# Variants of a minibinder against a Microscillaceae SGNH esterase domain

The target is an SGNH hydrolase-type esterase domain-containing protein from a Microscillaceae bacterium.

Target sequence: MSVLVVGVSDMSYNTGNGYASYPNIEKIRNAQRKAAFRAGCAFWDLYEAMGGANSMPSWVFAKPVALASRDFTHFTAPGAQLVSEMLYNAILTEYDEYNALFN

Starting binder: MKRLVAVVVAEIDLNDFDDVDFDFDDYDYEDVVEGENEHGHKFVFIQYSRYDPKTNRLYHVMVIIIYD

A model of the two together, with the target as the first chain:
């Protein structure tokens, strides 16, 4: 059985001087990755796929439509569409790598 | 027909942050987005968040289901 662990998204807040990722997001992502590899699972880094640190504001203010909500936490329907497409492509890549190893 | 399920859980301790510009008092969030990727595979994207005022923690769950 193959398992792909999907990491946490970026989440941001207004610091008073701009927007920033919650500092513990990277800690959570690192812990998830470590746990996945310890368990013999693959890991898909959604945080990095979004653009890494401070990426959520870019999703909130994206044009022509917002990819994330003004709570800087949740995805809009277009954002959810994009995340789901990226995940699908990551799964295809993992599947191809698996086949290459055992053919 | 196969389906793939990904589940993400995050817990954020808001006590670690000095100034959070969001009102969490009635923060319960749930949303379901359905769609289809460019290859014709349907997906369901579920977002779920809860705020626990006793601990000042935010819990976020994301579930992505992709149908083959």
């Amino acid at each position: 059985m193959s398992v792909l662990v999907v990491g946490v998204s970026d989440m941001s807040y207004n610091t008073g001087n701009g927007y920033a990722s919650y500092p513990n997001i990277e800690k959570i992502r690192n812990a998830q990755r470590k746990a996945a590899f310890r368990a013999g699972c693959a890991f898909w880094d959604l945080y990095e796929a979004m653009g890494g640190a401070n990426s959520m504001p870019s999703w909130v203010f994206a044009k022509p439509v917002a990819l994330a909500s003004r709570d800087f936490t949740h995805f809009t329907a277009p954002g959810a569409q994009l995340v789901s497409e990226m995940l699908y492509n990551a799964i295809l890549t993992e599947y191809d790598e698996y086949n290459a190893l055992f053919n | 027909m196969k389906r793939l399920v990904a589940v993400v859980v995050a817990e954020i301790d808001l006590n670690d942050f000095d100034d959070v510009d969001f009102d969490f008092d009635d923060y319960d969030y749930e949303d379901v987005v359905e769609g289809e990727n460019e290859h014709g595979h349907k997906f369901v994207f579920i977002q779920y968040s809860r705020y626990d005022p006793k601990t000042n923690r935010l819990y976020h769950v994301m579930v992505i289901i992709i149908y083959d």

All structures and binding outcomes here are computed predictions, and none has been measured.

## D19E

Binder D19, in a loop, grazes target Y13, N14 and T15. Predicted binding is unchanged by the swap, and the starting design remains the running best. The longer glutamate only brushes target Y13, so the position seems peripheral with either acid.

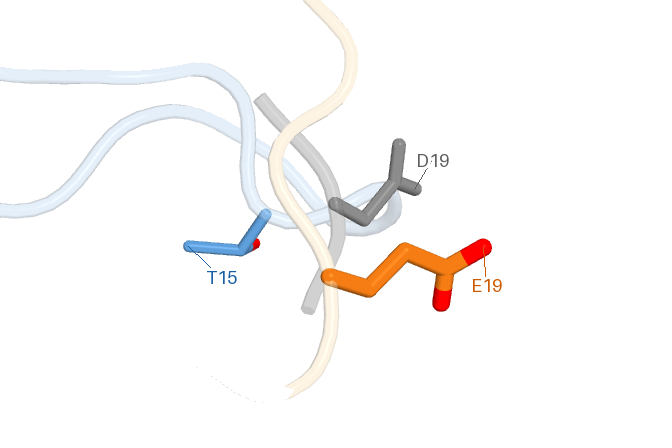
D19E near target T15, with the old side chain gray, the new one orange and target residues blue. In every panel, a dashed line is a polar contact in that particular model; the description keeps to bonds found in a majority of the models.

## D21S+H60Q

Binder loop residue D21 skims target N14, while H60, on strand 4, rests against target M11. The variant is predicted to bind about as well and is set aside. S21 and Q60 make only glancing contacts. Binder F22 gains target T73, perhaps offsetting contacts lost at binder V8 and I12.

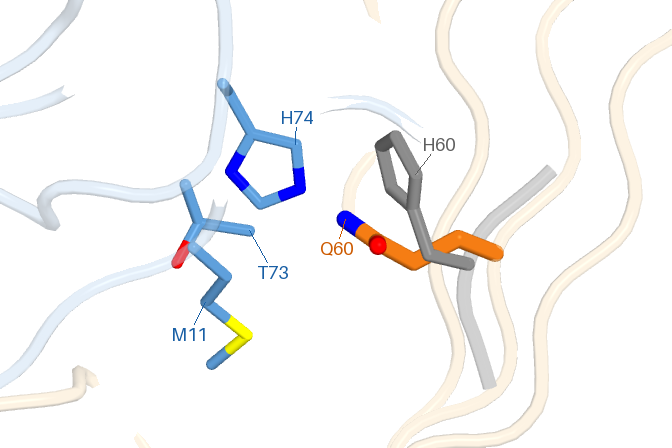
H60Q with target M11, T73 and H74.

## F17G+E36V+H39N

Binder F17 lies in a loop against target Y13, Y22, P23 and N24. On strand 2, E36 hydrogen-bonds through its backbone to target Q81, and loop residue H39 touches target Y88. Predicted affinity holds level, so the running best stands. G17 gives up most of the ring's contacts, while V36 and N39 keep those of their predecessors. A new hydrogen bond from binder Y27 to target D71 may compensate.

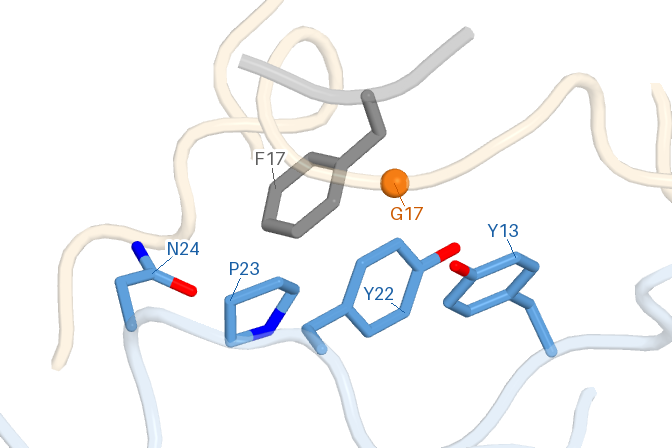
F17G with target Y13, Y22, P23 and N24.

## S49D

On strand 3, binder S49 hydrogen-bonds to target H74. The swap makes no real difference to predicted binding and is dropped. Aspartate keeps the bond, suggesting that either small polar side chain suits the histidine.

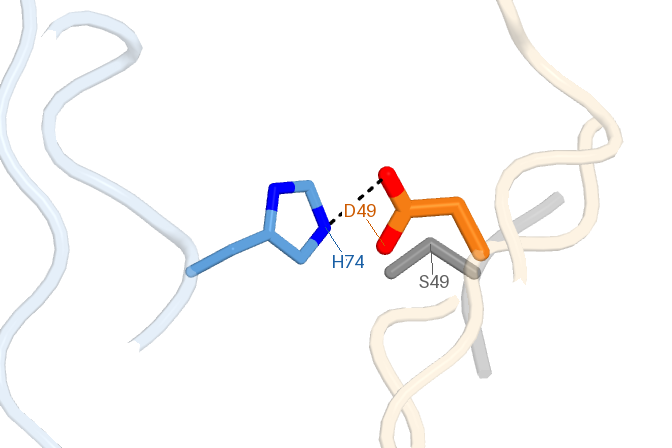
S49D beside target H74.

## F17D

This swap puts a charge in place of the binder ring that meets target Y13, Y22, P23 and N24. The complex is predicted to be about as stable, and F17 stays. D17 hydrogen-bonds to target Y13 and still touches P23. As with glycine, the ring appears dispensable.

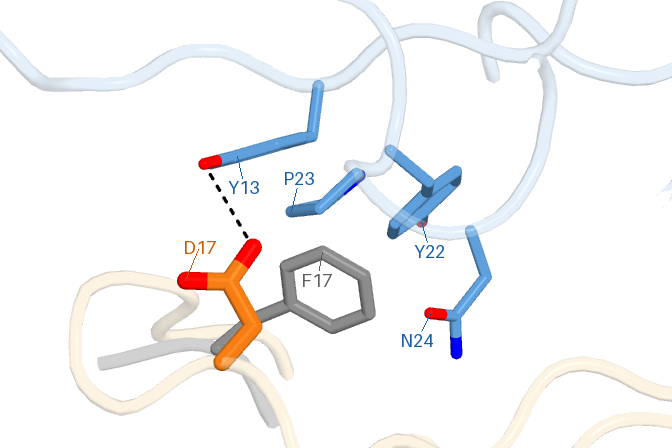
F17D among target Y13, Y22, P23 and N24.

## V9Y

Binder V9, on strand 1, has only slight contact with target Q32. Predicted affinity stays about where it was, and the swap is not kept. Y9 hydrogen-bonds to Q32 through its backbone, so the larger ring itself seems to add little.

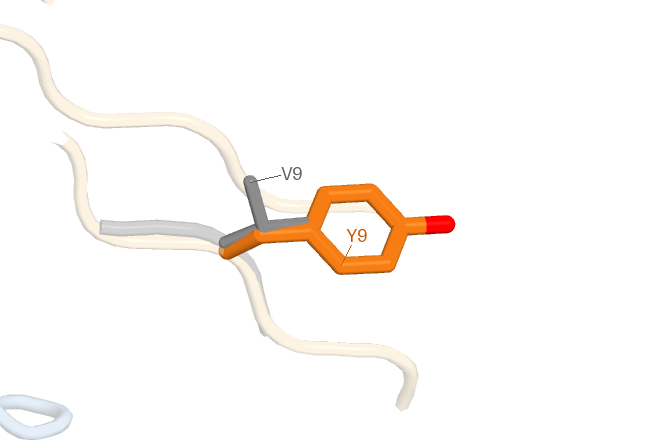
V9Y, with no target residue close enough to be drawn.

## E36Q

Binder E36 uses its backbone to hydrogen-bond with target Q81. With glutamine there, predicted binding is much the same, and the running best is retained. The bond survives, as it does with valine, which fits a contact that needs no particular side chain.

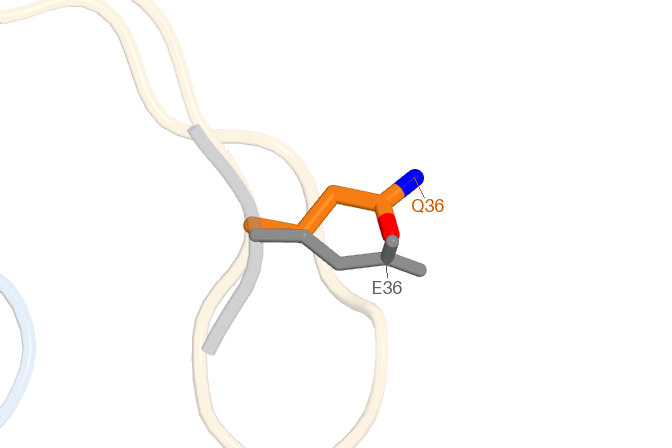
E36Q, with no target residue near enough to be shown.

## F17Y

A hydroxyl is added to binder F17, the ring beside target Y13, Y22, P23 and N24. The swap is predicted neither to strengthen nor to weaken binding and is left behind. Y17 hydrogen-bonds to the side chain and backbone of target N24 but loses the packing against both tyrosines. This position seems to accept very different chemistries.

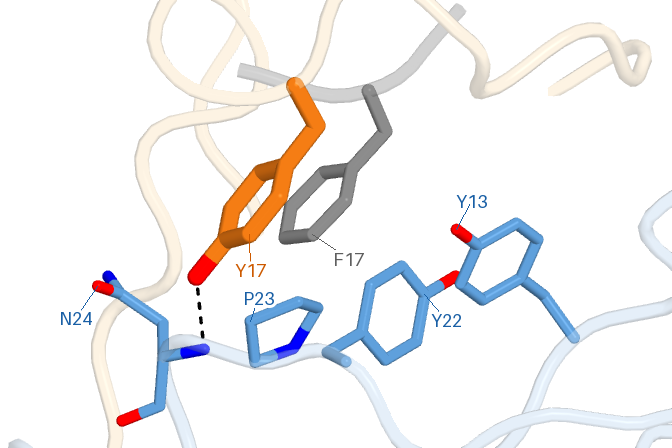
F17Y with target Y13, Y22, P23 and N24.

## A10V+F43W+Q47N

Binder A10, on strand 1, brushes target V8 and M11. On strand 3, F43 sits against target helix residues A80, Q81 and S84, while Q47 touches target H74 and F75 and hydrogen-bonds to the F75 backbone. The variant is predicted to bind far worse and is discarded. It has no reliable modelled placement, so new contacts cannot be read. Valine or tryptophan may crowd the interface, or asparagine may fall short of F75, but the swaps cannot be separated.

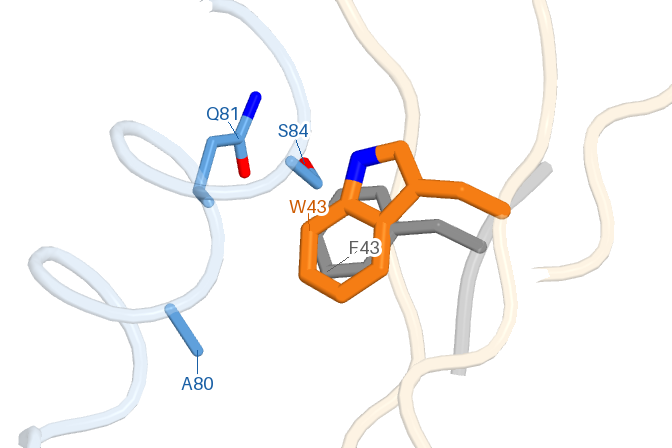
F43W with target A80, Q81 and S84.

## Y27D+N37L

Binder loop residue Y27 grazes target T73 and H74, and N37, on strand 2, skims target Q81, E85 and Y88. Predicted affinity increases, making this variant the running best. D27 has no consistent target contact, whereas L37 settles against target S84, E85 and Y88. The backbone of binder D13 also gains a hydrogen bond to target N24. Leucine covering the helix surface beside a tyrosine ring is a plausible cause, though neither swap is tested alone.

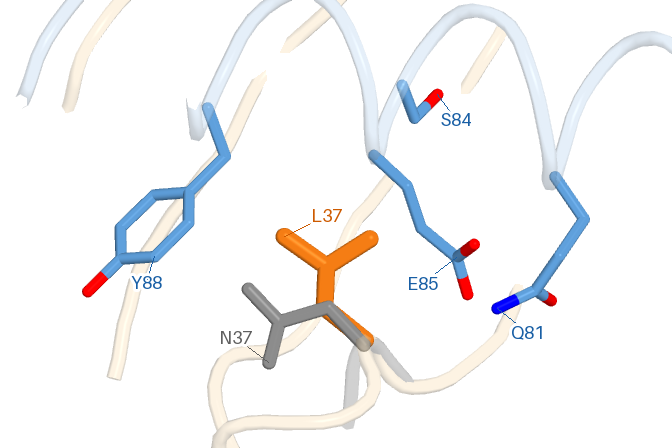
N37L with target Q81, S84, E85 and Y88.

## E38K

Binder loop residue E38 places its negative charge near that of target E85. Reversing it leaves predicted binding essentially unchanged, and the swap is not adopted here. K38 forms a backbone hydrogen bond to E85. Any repulsion it relieves is probably small, perhaps because water screens the charges.

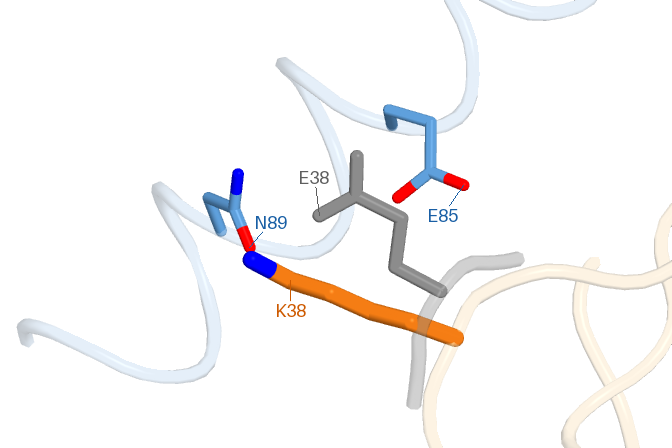
E38K near target E85 and N89.

## F45M

From strand 3, binder F45 contacts target F75, A80 and V83. The variant is predicted to bind comparably, so phenylalanine stays. Methionine reaches the same residues, suggesting that this nonpolar patch needs hydrophobic bulk but not necessarily a ring.

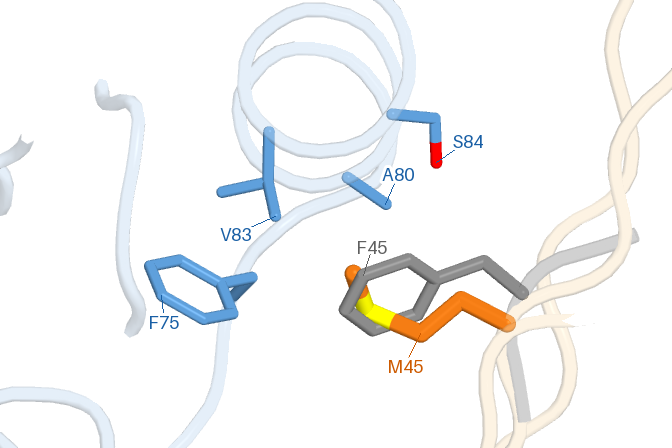
F45M with target F75, A80, V83 and S84.

## V8S

Binder V8, on strand 1, lies against target V6, G7 and V8. Predicted binding is far stronger with serine, and this becomes the running best. S8 still touches target V6 and now hydrogen-bonds to its backbone and to target Q32. Farther along, binder R3 pairs backbone to backbone with target S2 and touches target M1, although binder H41 loses its hydrogen bond to target Y88. The small hydroxyl likely satisfies polar groups that valine cannot, and may let the binder strand lie closer along the target's.

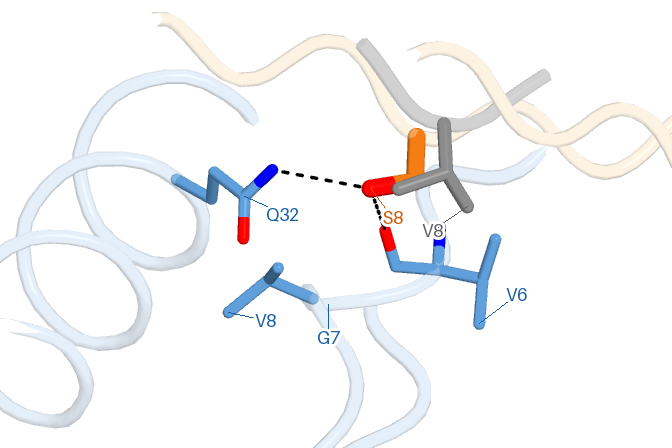
V8S with target V6, G7, V8 and Q32.

## V20G+F22M

In a binder loop, V20 touches target Y13, and F22 touches target Y13 and Y22. Predicted affinity hardly moves, and the pair is not carried forward. G20 loses steady contact, while M22 keeps both tyrosines. Methionine seems an adequate hydrophobic substitute, and contacts regained at target L87 and Y88 may balance the losses.

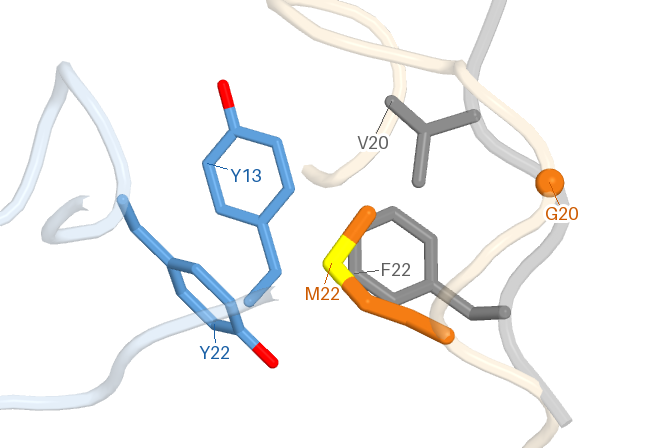
F22M and V20G with target Y13 and Y22.

## R3P+V5K+E38K

Binder R3, just before strand 1, and V5, within it, both touch target M1 and pair with the backbone of target S2. V5 also pairs with target L4. Binder E38 now rests on target Y88 and bonds to it through its backbone. Together the swaps are predicted to stabilize the complex, giving a new running best.

P3 and K5 preserve the earlier contacts, K38 shifts to target E85, and binder H39 regains target Y88. Proline may stiffen the entry to the strand, and lysine may suit the acidic E85. However, E38K alone was neutral in an earlier background, and the contacts do not single out a cause.

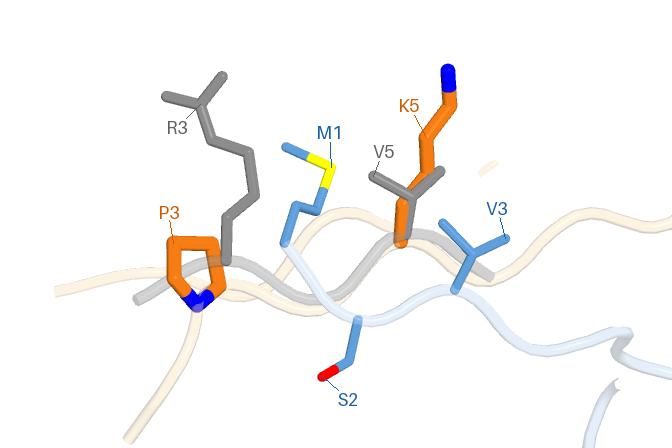
V5K and R3P with target M1, S2 and V3.

## P3V+L14T

Binder P3 touches target M1 and pairs with the S2 backbone, while loop residue L14 leans on target Y22. Predicted affinity decreases sharply, and the variant is rejected. Binder V3 has no lasting target contact, and K5 loses target M1. T14 still reaches target Y22, but binder V20 and F22 lose target Y13. The end of the paired strand may fray, or the smaller, more polar threonine may unsettle the loop. Arginine also held the pairing at position 3, so proline is not required for it.

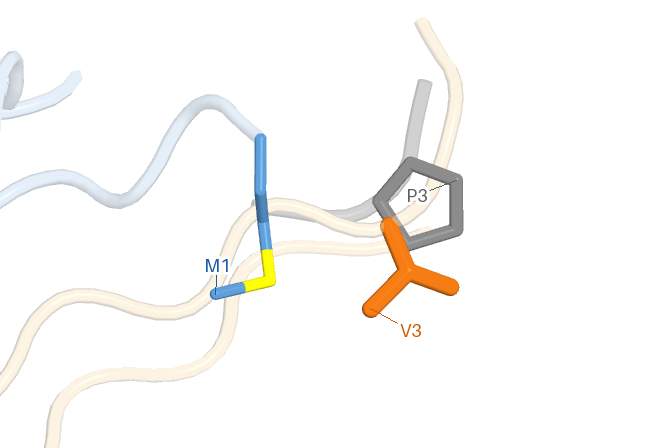
P3V beside target M1.

## Q47H

Binder Q47 lies against target H74 and F75 and hydrogen-bonds to the F75 backbone. Histidine is predicted to weaken binding, so glutamine stays. H47 keeps only the H74 contact. Glutamine's length and flexible amide probably reach a backbone group that the rigid ring misses. That also fits the earlier variant containing the shorter asparagine, though other swaps accompanied it.

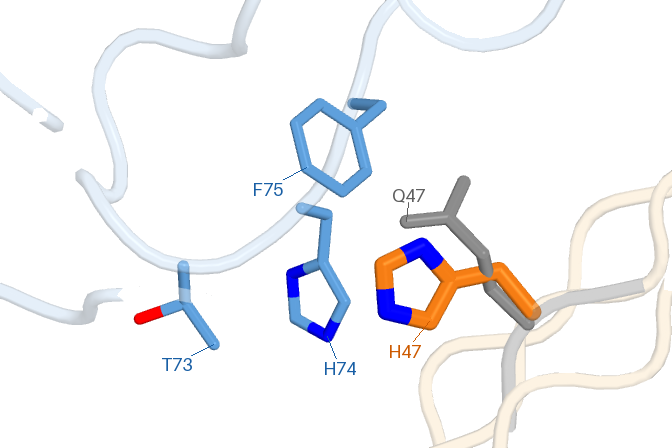
Q47H with target T73, H74 and F75.

## V9L+F22L+L37A

Binder V9 has a backbone hydrogen bond to target Q32, F22 contacts target Y13 and Y22, and L37 covers target S84, E85 and Y88. The complex is predicted to be greatly destabilized, and the running best is kept. L9 and L22 retain those contacts, but A37 reaches only Y88. Binder Q47 also loses its packing against target F75. Lost coverage of the helix is a reasonable suspect, consistent with the variant that introduced L37, although the other swaps may contribute.

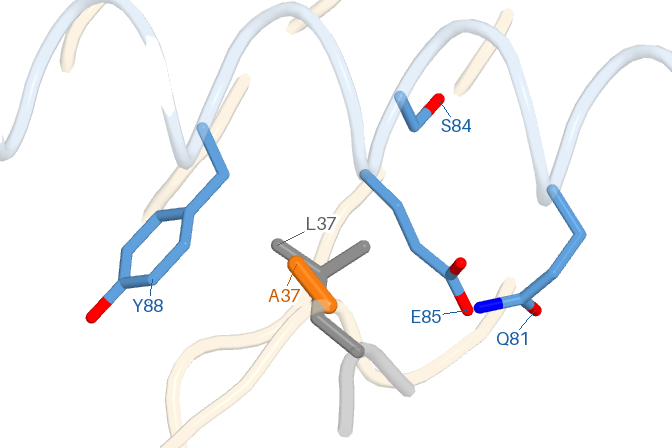
L37A with target Q81, S84, E85 and Y88.

## The overall best design

The best design carries R3P+V5K+V8S+Y27D+N37L+E38K. It is predicted to bind far better than the starting binder, and its interface is modelled with confidence.

Final binder: MKPLKAVSVAEIDLNDFDDVDFDFDDDDYEDVVEGELKHGHKFVFIQYSRYDPKTNRLYHVMVIIIYD

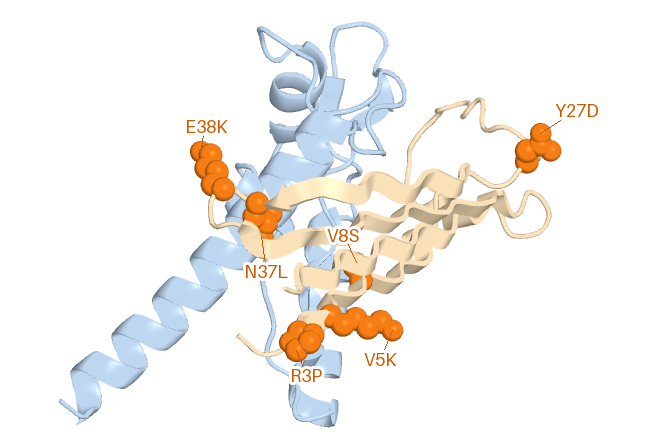
The final complex, with the target pale blue, the binder pale orange and side chains that differ from the start as orange spheres.

## What this target wants from a binder

The predictions favor a binder strand paired with the backbone of target S2, L4 and V6, through binder positions 3, 5 and 7. The clearest single gain is serine at binder position 8, a small polar side chain that bonds to the target V6 backbone and Q32.

Along the target helix from A77 to I91, the models favor hydrophobic cover. Leucine at binder position 37 appears useful, and either phenylalanine or methionine serves at 45. Binder L4, V33, F43, I64 and I66 also line this helix, though none is tested alone. At the target's H74 and F75, the predictions prefer glutamine at binder position 47 and accept serine or aspartate at 49. Binder positions 17, 19 and 36 tolerate every substitute tried.

The predictions argue against returning to valine at binder position 8 or placing histidine at 47. They also disfavor P3V+L14T, V9L+F22L+L37A and A10V+F43W+Q47N, with blame within each group unresolved. Broadly, they favor preserving the strand pairing, keeping the helix covered and giving polar side chains the reach to meet the target backbone.